User: A methionine sits on a strand of the target, in a site bordered by arginines. The target is a DUF5615 domain-containing protein from unclassified Deltaproteobacteria, and the binder is a nanobody.

Target sequence: MSRATDRQILEYARDEQHIVITLDSDFHAILAVDNLDSPSVVRIRQEGLRGPELAKLLEKIRSRIGKQLENGAMATITEKTMRIRKIPLQESD

Starting nanobody: QVQLVETGGGLVQPGGSLRLSCTASGFSIKDYNMTWYRQAPGKQRELVAVITDIDGRTNYTDSVRGRFTISRDNTKNMVYLQMNSLKPEDTAVYYCNVLWSSSWGQGTQVTVSS

How should I read the substitutions?

Expert: Numbering runs sequentially along each chain, with no antibody scheme. Every structure and every effect on binding here is computed, not measured. Each mutant is made from the best design so far, the incumbent, and compared with it.

User: The binder's Asp55, in CDR2, lies near the like charges of the target's Asp24 and Asp26. True or false: p.Asp55Glu would cost some predicted binding.

Expert: False; predicted binding stays about the same, and the starting design remains the incumbent. Glu55 makes no consistent target contact, so any repulsion it escapes seems minor.

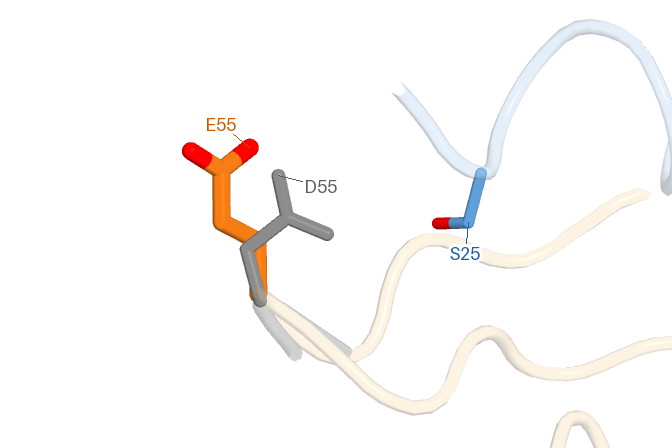
Position 55 in p.Asp55Glu with the target's Ser25; in all close-ups the old side chain is gray, the new one orange and target residues blue. These views use one predicted model apiece and draw its polar contacts as dashes; the description keeps to bonds found in a majority of the models.

User: The binder's Trp100, in CDR3, rests against the target's His28, Met74, Ala75, Thr76, Arg83, Ile84 and Arg85. Should I expect p.Trp100Thr to boost binding?

Expert: No, expect a decline, so Trp100 stays. The mutant cannot be placed reliably on the target. Threonine is probably too small to cover this broad patch.

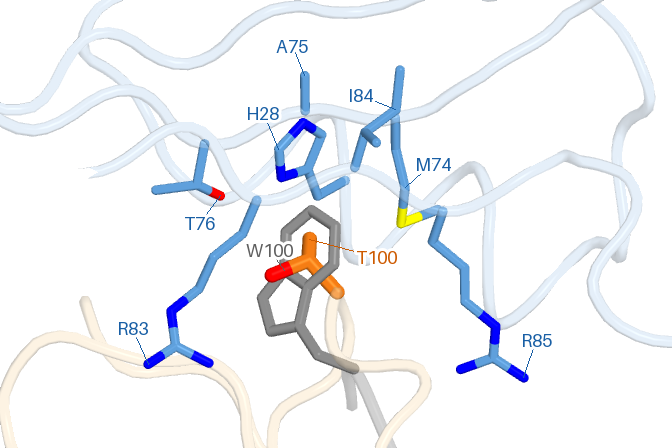
p.Trp100Thr beside the target's His28, Met74, Thr76, Arg83 and Arg85.

User: The binder's Arg57, in CDR2, leans on the target's Asp26 and forms a salt bridge with it. State how p.Arg57Tyr alters the interaction.

Expert: It leaves the predicted interaction essentially unaltered, and the incumbent stands. Tyr57 lies against the target's Arg3, Asp26 and Ala29, while the binder's Thr52 gains a hydrogen bond to the target's Ser25. These contacts may offset the lost salt bridge.

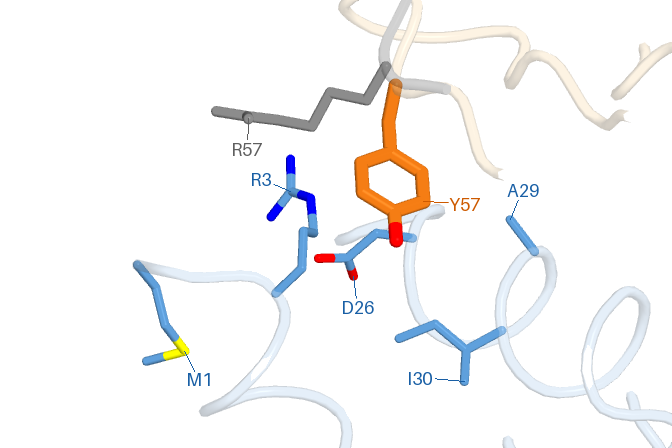
p.Arg57Tyr with the target's Arg3, Asp26 and Ala29.

User: The binder's Ile54, also in CDR2, only grazes the target's Arg43 and Arg45. What is the net effect of p.Ile54His?

Expert: A net gain in predicted binding, making this mutant the incumbent. His54 just brushes Arg43, so its contacts do not explain the gain.

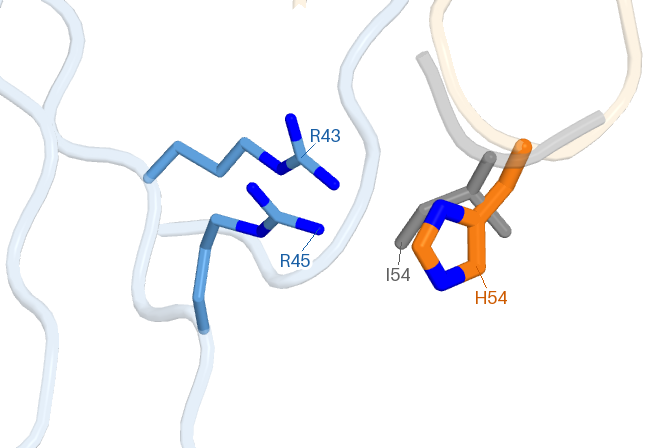
p.Ile54His near the target's Arg43 and Arg45.

User: Starting from that light touch on Arg43, true or false: p.His54Trp would cost some predicted binding.

Expert: True, binding is predicted to fall, and His54 stays. Trp54 only skims the target's Ser25 and Arg43, and the binder's Thr58 loses its backbone hydrogen bond to the target's Arg3. The larger ring may shift the loop while adding little contact.

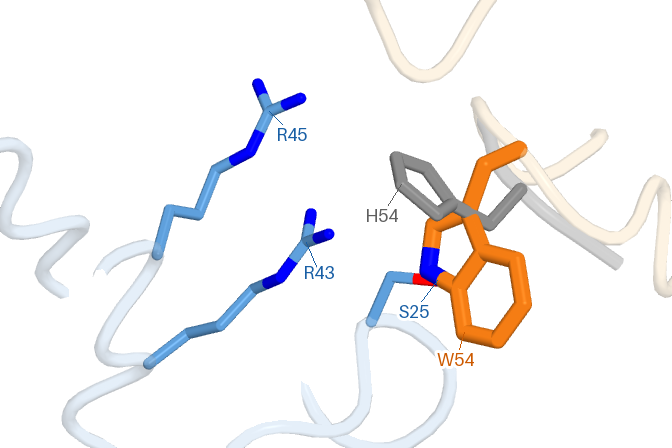
p.His54Trp with the target's Ser25, Arg43 and Arg45.

User: In the incumbent, Thr58 of CDR2 still has that backbone bond to Arg3. Should I expect p.Thr58Tyr to boost binding?

Expert: No, expect a steep decline; the mutant is dropped. No trustworthy bound arrangement emerges. Perhaps the bulky ring disturbs this stretch of backbone.

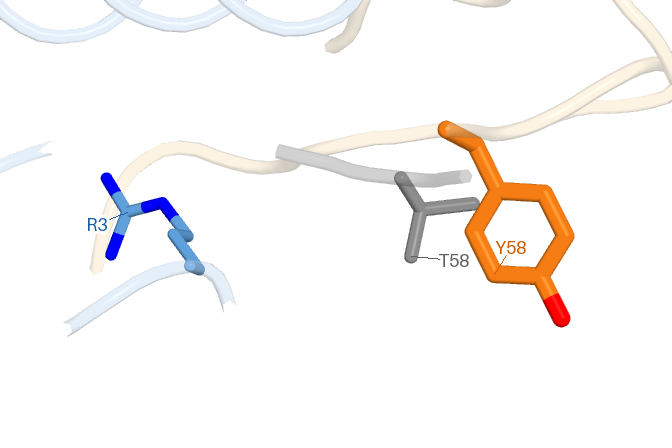
p.Thr58Tyr next to the target's Arg3.

User: For the same threonine, bonded to Arg3, state how p.Thr58Pro alters the interaction.

Expert: The predicted interaction is enhanced, and Pro58 is carried forward. The backbone bond to Arg3 survives. Elsewhere, the binder's Arg57 loses a salt bridge to the target's Asp24, its Asn59 loses a hydrogen bond to the target's Asp26, and its Asp55 comes close to Asp26. Those changes hardly explain a gain, but compact, rigid proline may steady the loop in a way tyrosine cannot.

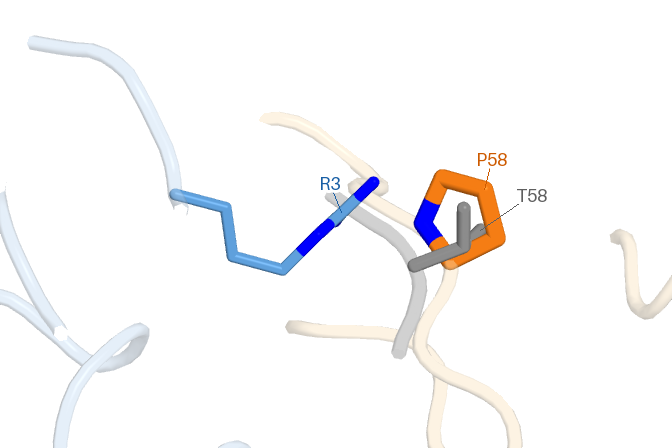
p.Thr58Pro next to the target's Arg3.

User: The binder's Asp31, in CDR1, now holds the target's Arg45 by a salt bridge and a backbone hydrogen bond. Asp55 is near the target's Asp26. Arg57 bridges to the target's Asp6 and Asp26 and bonds to its Met1 backbone, but sits near its Arg3. Trp100 covers the Met74 patch. What is the net effect of p.Asp31Glu + p.Asp55Glu + p.Arg57Ser + p.Trp100Phe?

Expert: A net gain in predicted binding, and all four enter the incumbent. Glu31 keeps both links to Arg45, Glu55 has no lasting contact, and Ser57 merely grazes Asp26. Phe100 covers the patch, reaches the target's Arg83 and makes a backbone hydrogen bond to it. Less charge repulsion and a better ring fit could both help, but this mutant cannot apportion the credit.

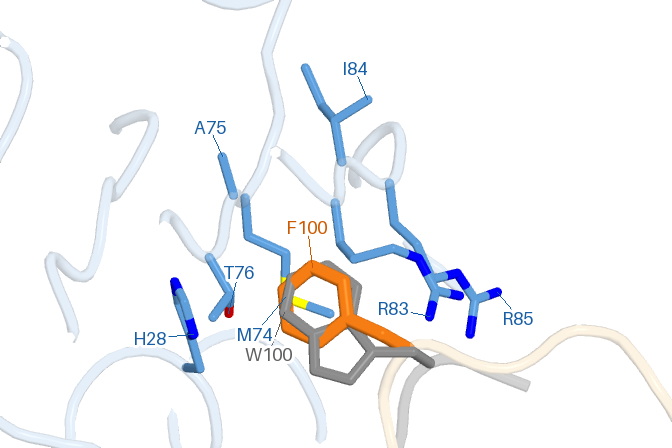
p.Trp100Phe among the target's His28, Met74, Thr76, Arg83 and Arg85.

User: In CDR2, the binder's Val50 and Asn59 rest on the target's Ala29 and Val33, and Asp53 forms salt bridges with its Arg43 and Arg45. In CDR3, Leu99 contacts the target's His28 and Met74, with a backbone hydrogen bond to Arg85. True or false: p.Val50Ile + p.Asp53His + p.Asn59Thr + p.Leu99Phe would cost predicted binding.

Expert: True, the predicted loss is large, and none is kept. The model finds no convincing placement. Removing the acid and crowding snug contacts are both plausible causes.

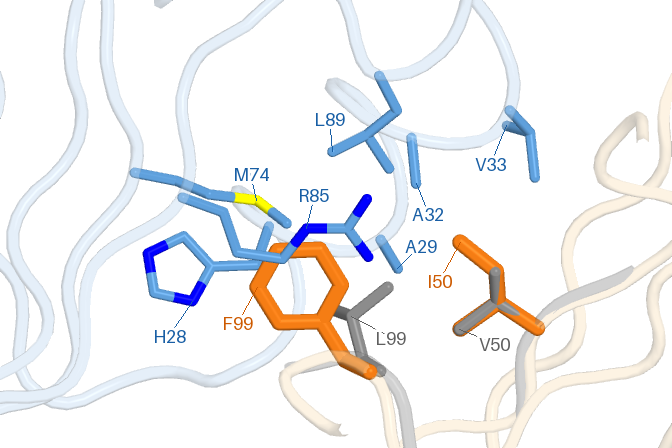
p.Leu99Phe and p.Val50Ile, overlaid on the earlier design's pose, with the target's His28, Ala29, Val33 and Met74.

User: Asp53 and Leu99 keep those contacts, Ser57 brushes Asp26, and Phe100 covers the Met74 patch. Should I expect p.Asp53Asn + p.Ser57Val + p.Leu99Ile + p.Phe100Trp to boost binding?

Expert: No, expect a sharp decline; the incumbent is unchanged. The binder's position is again uncertain. Asparagine lacks the charge for salt bridges, and isoleucine branches closer to the backbone than leucine, but no single substitution can be blamed.

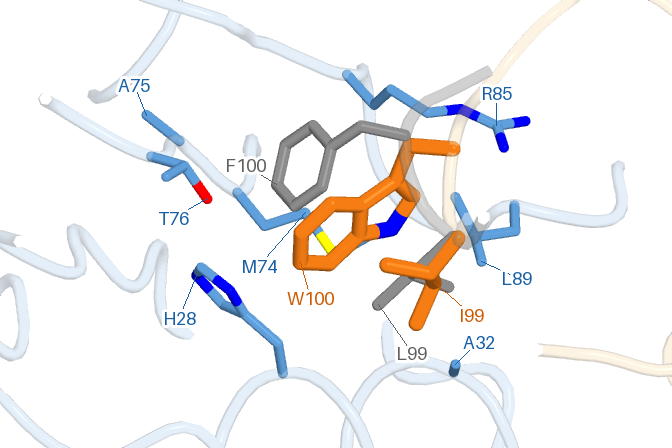
p.Phe100Trp and p.Leu99Ile, overlaid on the earlier design's pose, with the target's His28, Met74, Thr76 and Arg85.

User: Take the binder's Asp53 alone, paired with the target's Arg43 and Arg45. State how p.Asp53Ala alters the interaction.

Expert: The predicted interaction is greatly diminished, so Asp53 stays. No dependable complex appears. The arginines probably need a negative partner, which also fits the mutants carrying histidine or asparagine here.

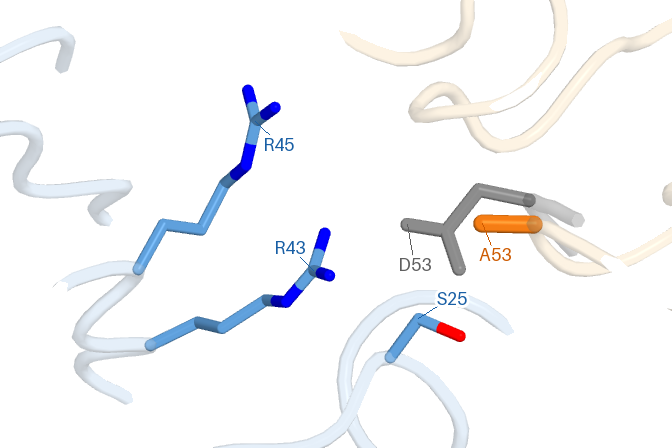
p.Asp53Ala with the target's Ser25, Arg43 and Arg45.

User: The binder's Glu31 holds Arg45, Val50 and Asn59 meet Ala29 and Val33, and Leu99 meets His28 and Met74. What is the net effect of p.Glu31Gln + p.Val50Glu + p.Asn59Asp + p.Leu99Gly?

Expert: A large net loss in predicted binding, and all are discarded. The mutant has no well-defined position on the target. It neutralizes a salt bridge partner, puts acids against a nonpolar helix face and removes the leucine side chain; any of these might be responsible.

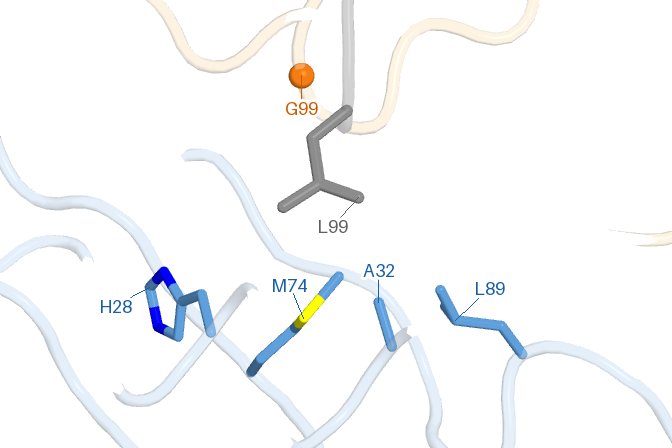
p.Leu99Gly, overlaid on the earlier design's pose, with the target's His28, Ala32, Met74 and Leu89.

User: Now take Leu99 alone, against His28 and Met74 and bonded to Arg85. True or false: p.Leu99Ser would cost predicted binding.

Expert: True, much of the predicted binding is lost, and Leu99 remains. Ser99 only skims the target's Met74, Thr76, Arg85 and Leu89. The binder's Tyr32 picks up the target's Thr76 and Arg83, but Glu31 loses its salt bridge, Asn59 leaves Ala29, and the binder's Thr61 leaves Val33. Leucine's nonpolar bulk seems to help seat the whole nanobody.

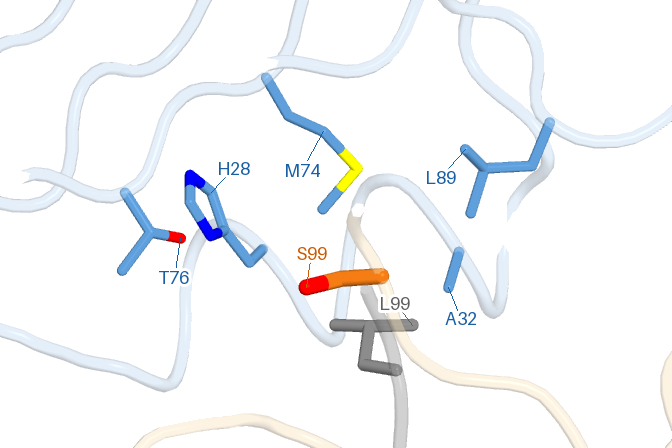
p.Leu99Ser with the target's His28, Met74, Thr76 and Leu89.

User: The binder's Ser101, in CDR3, makes only glancing contact with the target's Arg83 and Arg85. Should I expect p.Ser101Asp to boost binding?

Expert: Yes, a boost is predicted, and this mutant becomes the incumbent. Asp101 forms a salt bridge with Arg83, probably exploiting a positive charge that serine leaves unpaired.

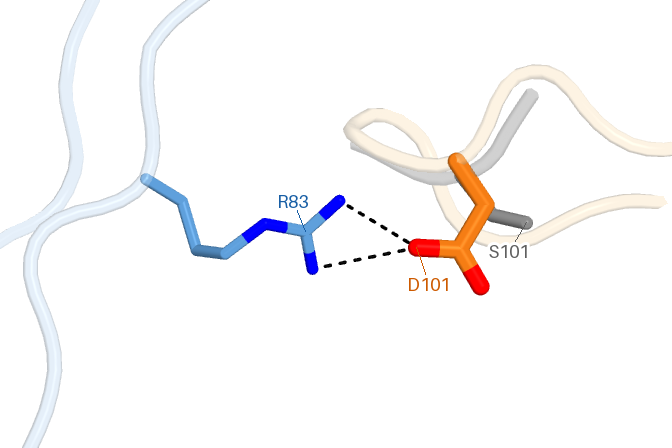
p.Ser101Asp beside the target's Arg83.

User: The binder's Phe100 covers the Met74 patch and has its backbone bond to Arg83. State how p.Phe100Trp alters the interaction.

Expert: The predicted interaction is strongly diminished, so Phe100 stays. Trp100 touches the same residues but lacks the backbone bond. Tryptophan serves in the starting design, yet in this background its larger ring may keep the backbone from settling against Arg83.

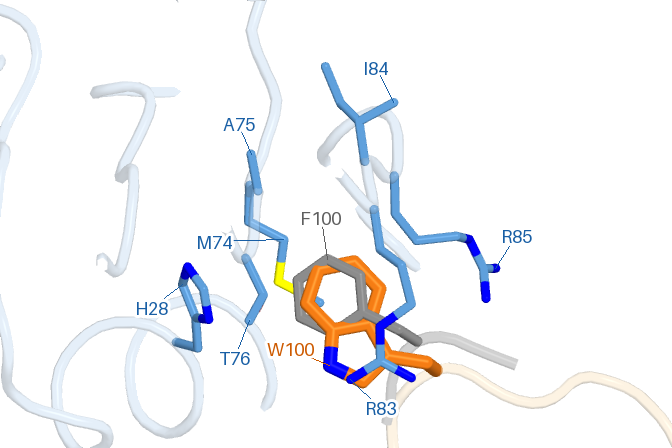
p.Phe100Trp among the target's His28, Met74, Thr76, Arg83 and Arg85.

User: The binder's Glu31 has both a salt bridge and a backbone hydrogen bond to the target's Arg45. What is the net effect of p.Glu31Tyr?

Expert: A large net loss in predicted binding; Glu31 is retained. Tyr31 keeps the backbone bond but cannot form the salt bridge, which suggests that the charge matters.

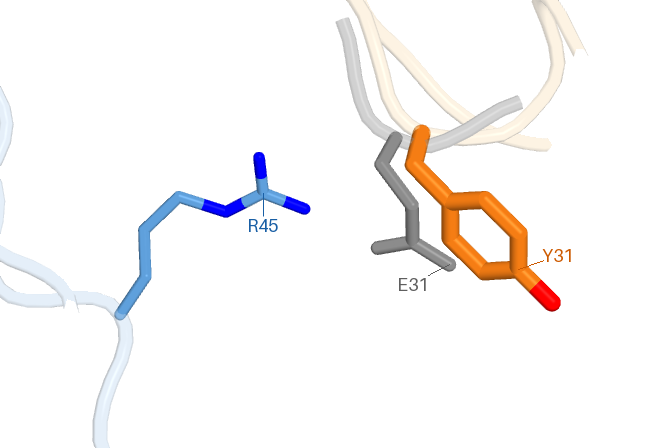
p.Glu31Tyr beside the target's Arg45.

User: Phe100's patch includes the target's Arg83 and Arg85. True or false: p.Phe100Asp would cost predicted binding.

Expert: True, predicted binding drops heavily, and the incumbent holds. Asp100 hydrogen bonds to the target's Thr76 and keeps the backbone bond to Arg83, but the broad packing disappears, as does the salt bridge from the binder's Asp101. Despite the arginines, this spot appears to need a ring more than a charge.

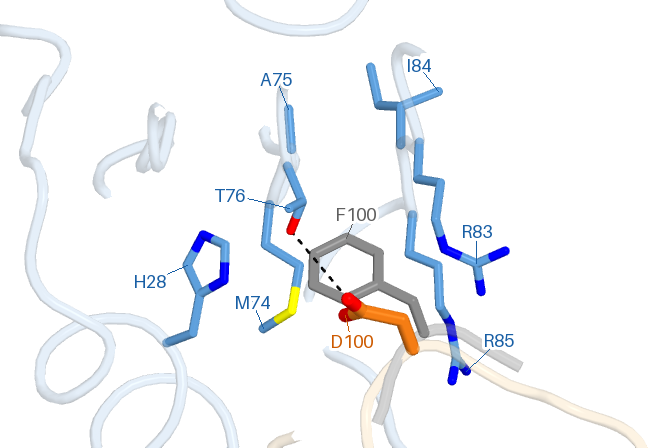
p.Phe100Asp among the target's His28, Met74, Thr76, Arg83 and Arg85.

User: Which design is best overall?

Expert: The one carrying p.Asp31Glu + p.Ile54His + p.Asp55Glu + p.Arg57Ser + p.Thr58Pro + p.Trp100Phe + p.Ser101Asp. It is predicted to bind far better than the start, with a confidently modelled interface.

Final nanobody: QVQLVETGGGLVQPGGSLRLSCTASGFSIKEYNMTWYRQAPGKQRELVAVITDHEGSPNYTDSVRGRFTISRDNTKNMVYLQMNSLKPEDTAVYYCNVLFDSSWGQGTQVTVSS

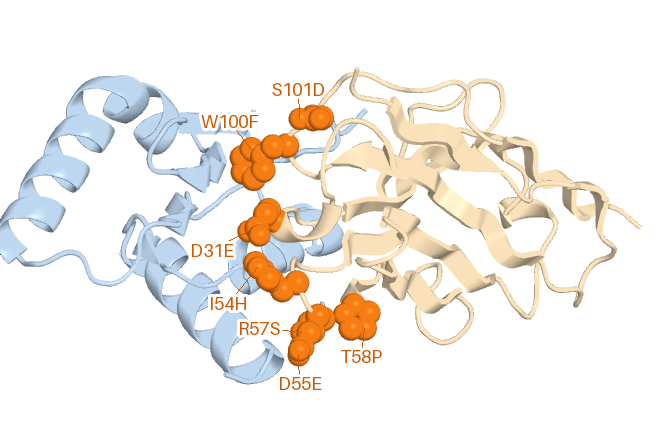
The whole final complex, with the target pale blue, the binder pale orange and side chains that differ from the start as orange spheres.

User: What does this target want from a binder?

Expert: The predictions favor a nonpolar core flanked by acids. In CDR3, leucine at binder position 99 and phenylalanine at 100 cover the target's His28 and Met74 patch, with backbone bonds to Arg85 and Arg83. Acids at binder positions 31, 53 and 101 pair with the target's Arg45, Arg43 and Arg83.

The binder's Leu47, Val50, Asn59 and Thr61 line the helix face around the target's Val33, though none is tested alone. Proline is favored at binder position 58 and histidine at 54, for less certain reasons, while 55 and 57 look tolerant.

The predictions argue against removing the charge at 31 or 53, small polar residues at 99 or 100, bulky rings at 54 or 58, and tryptophan at 100 in the final background.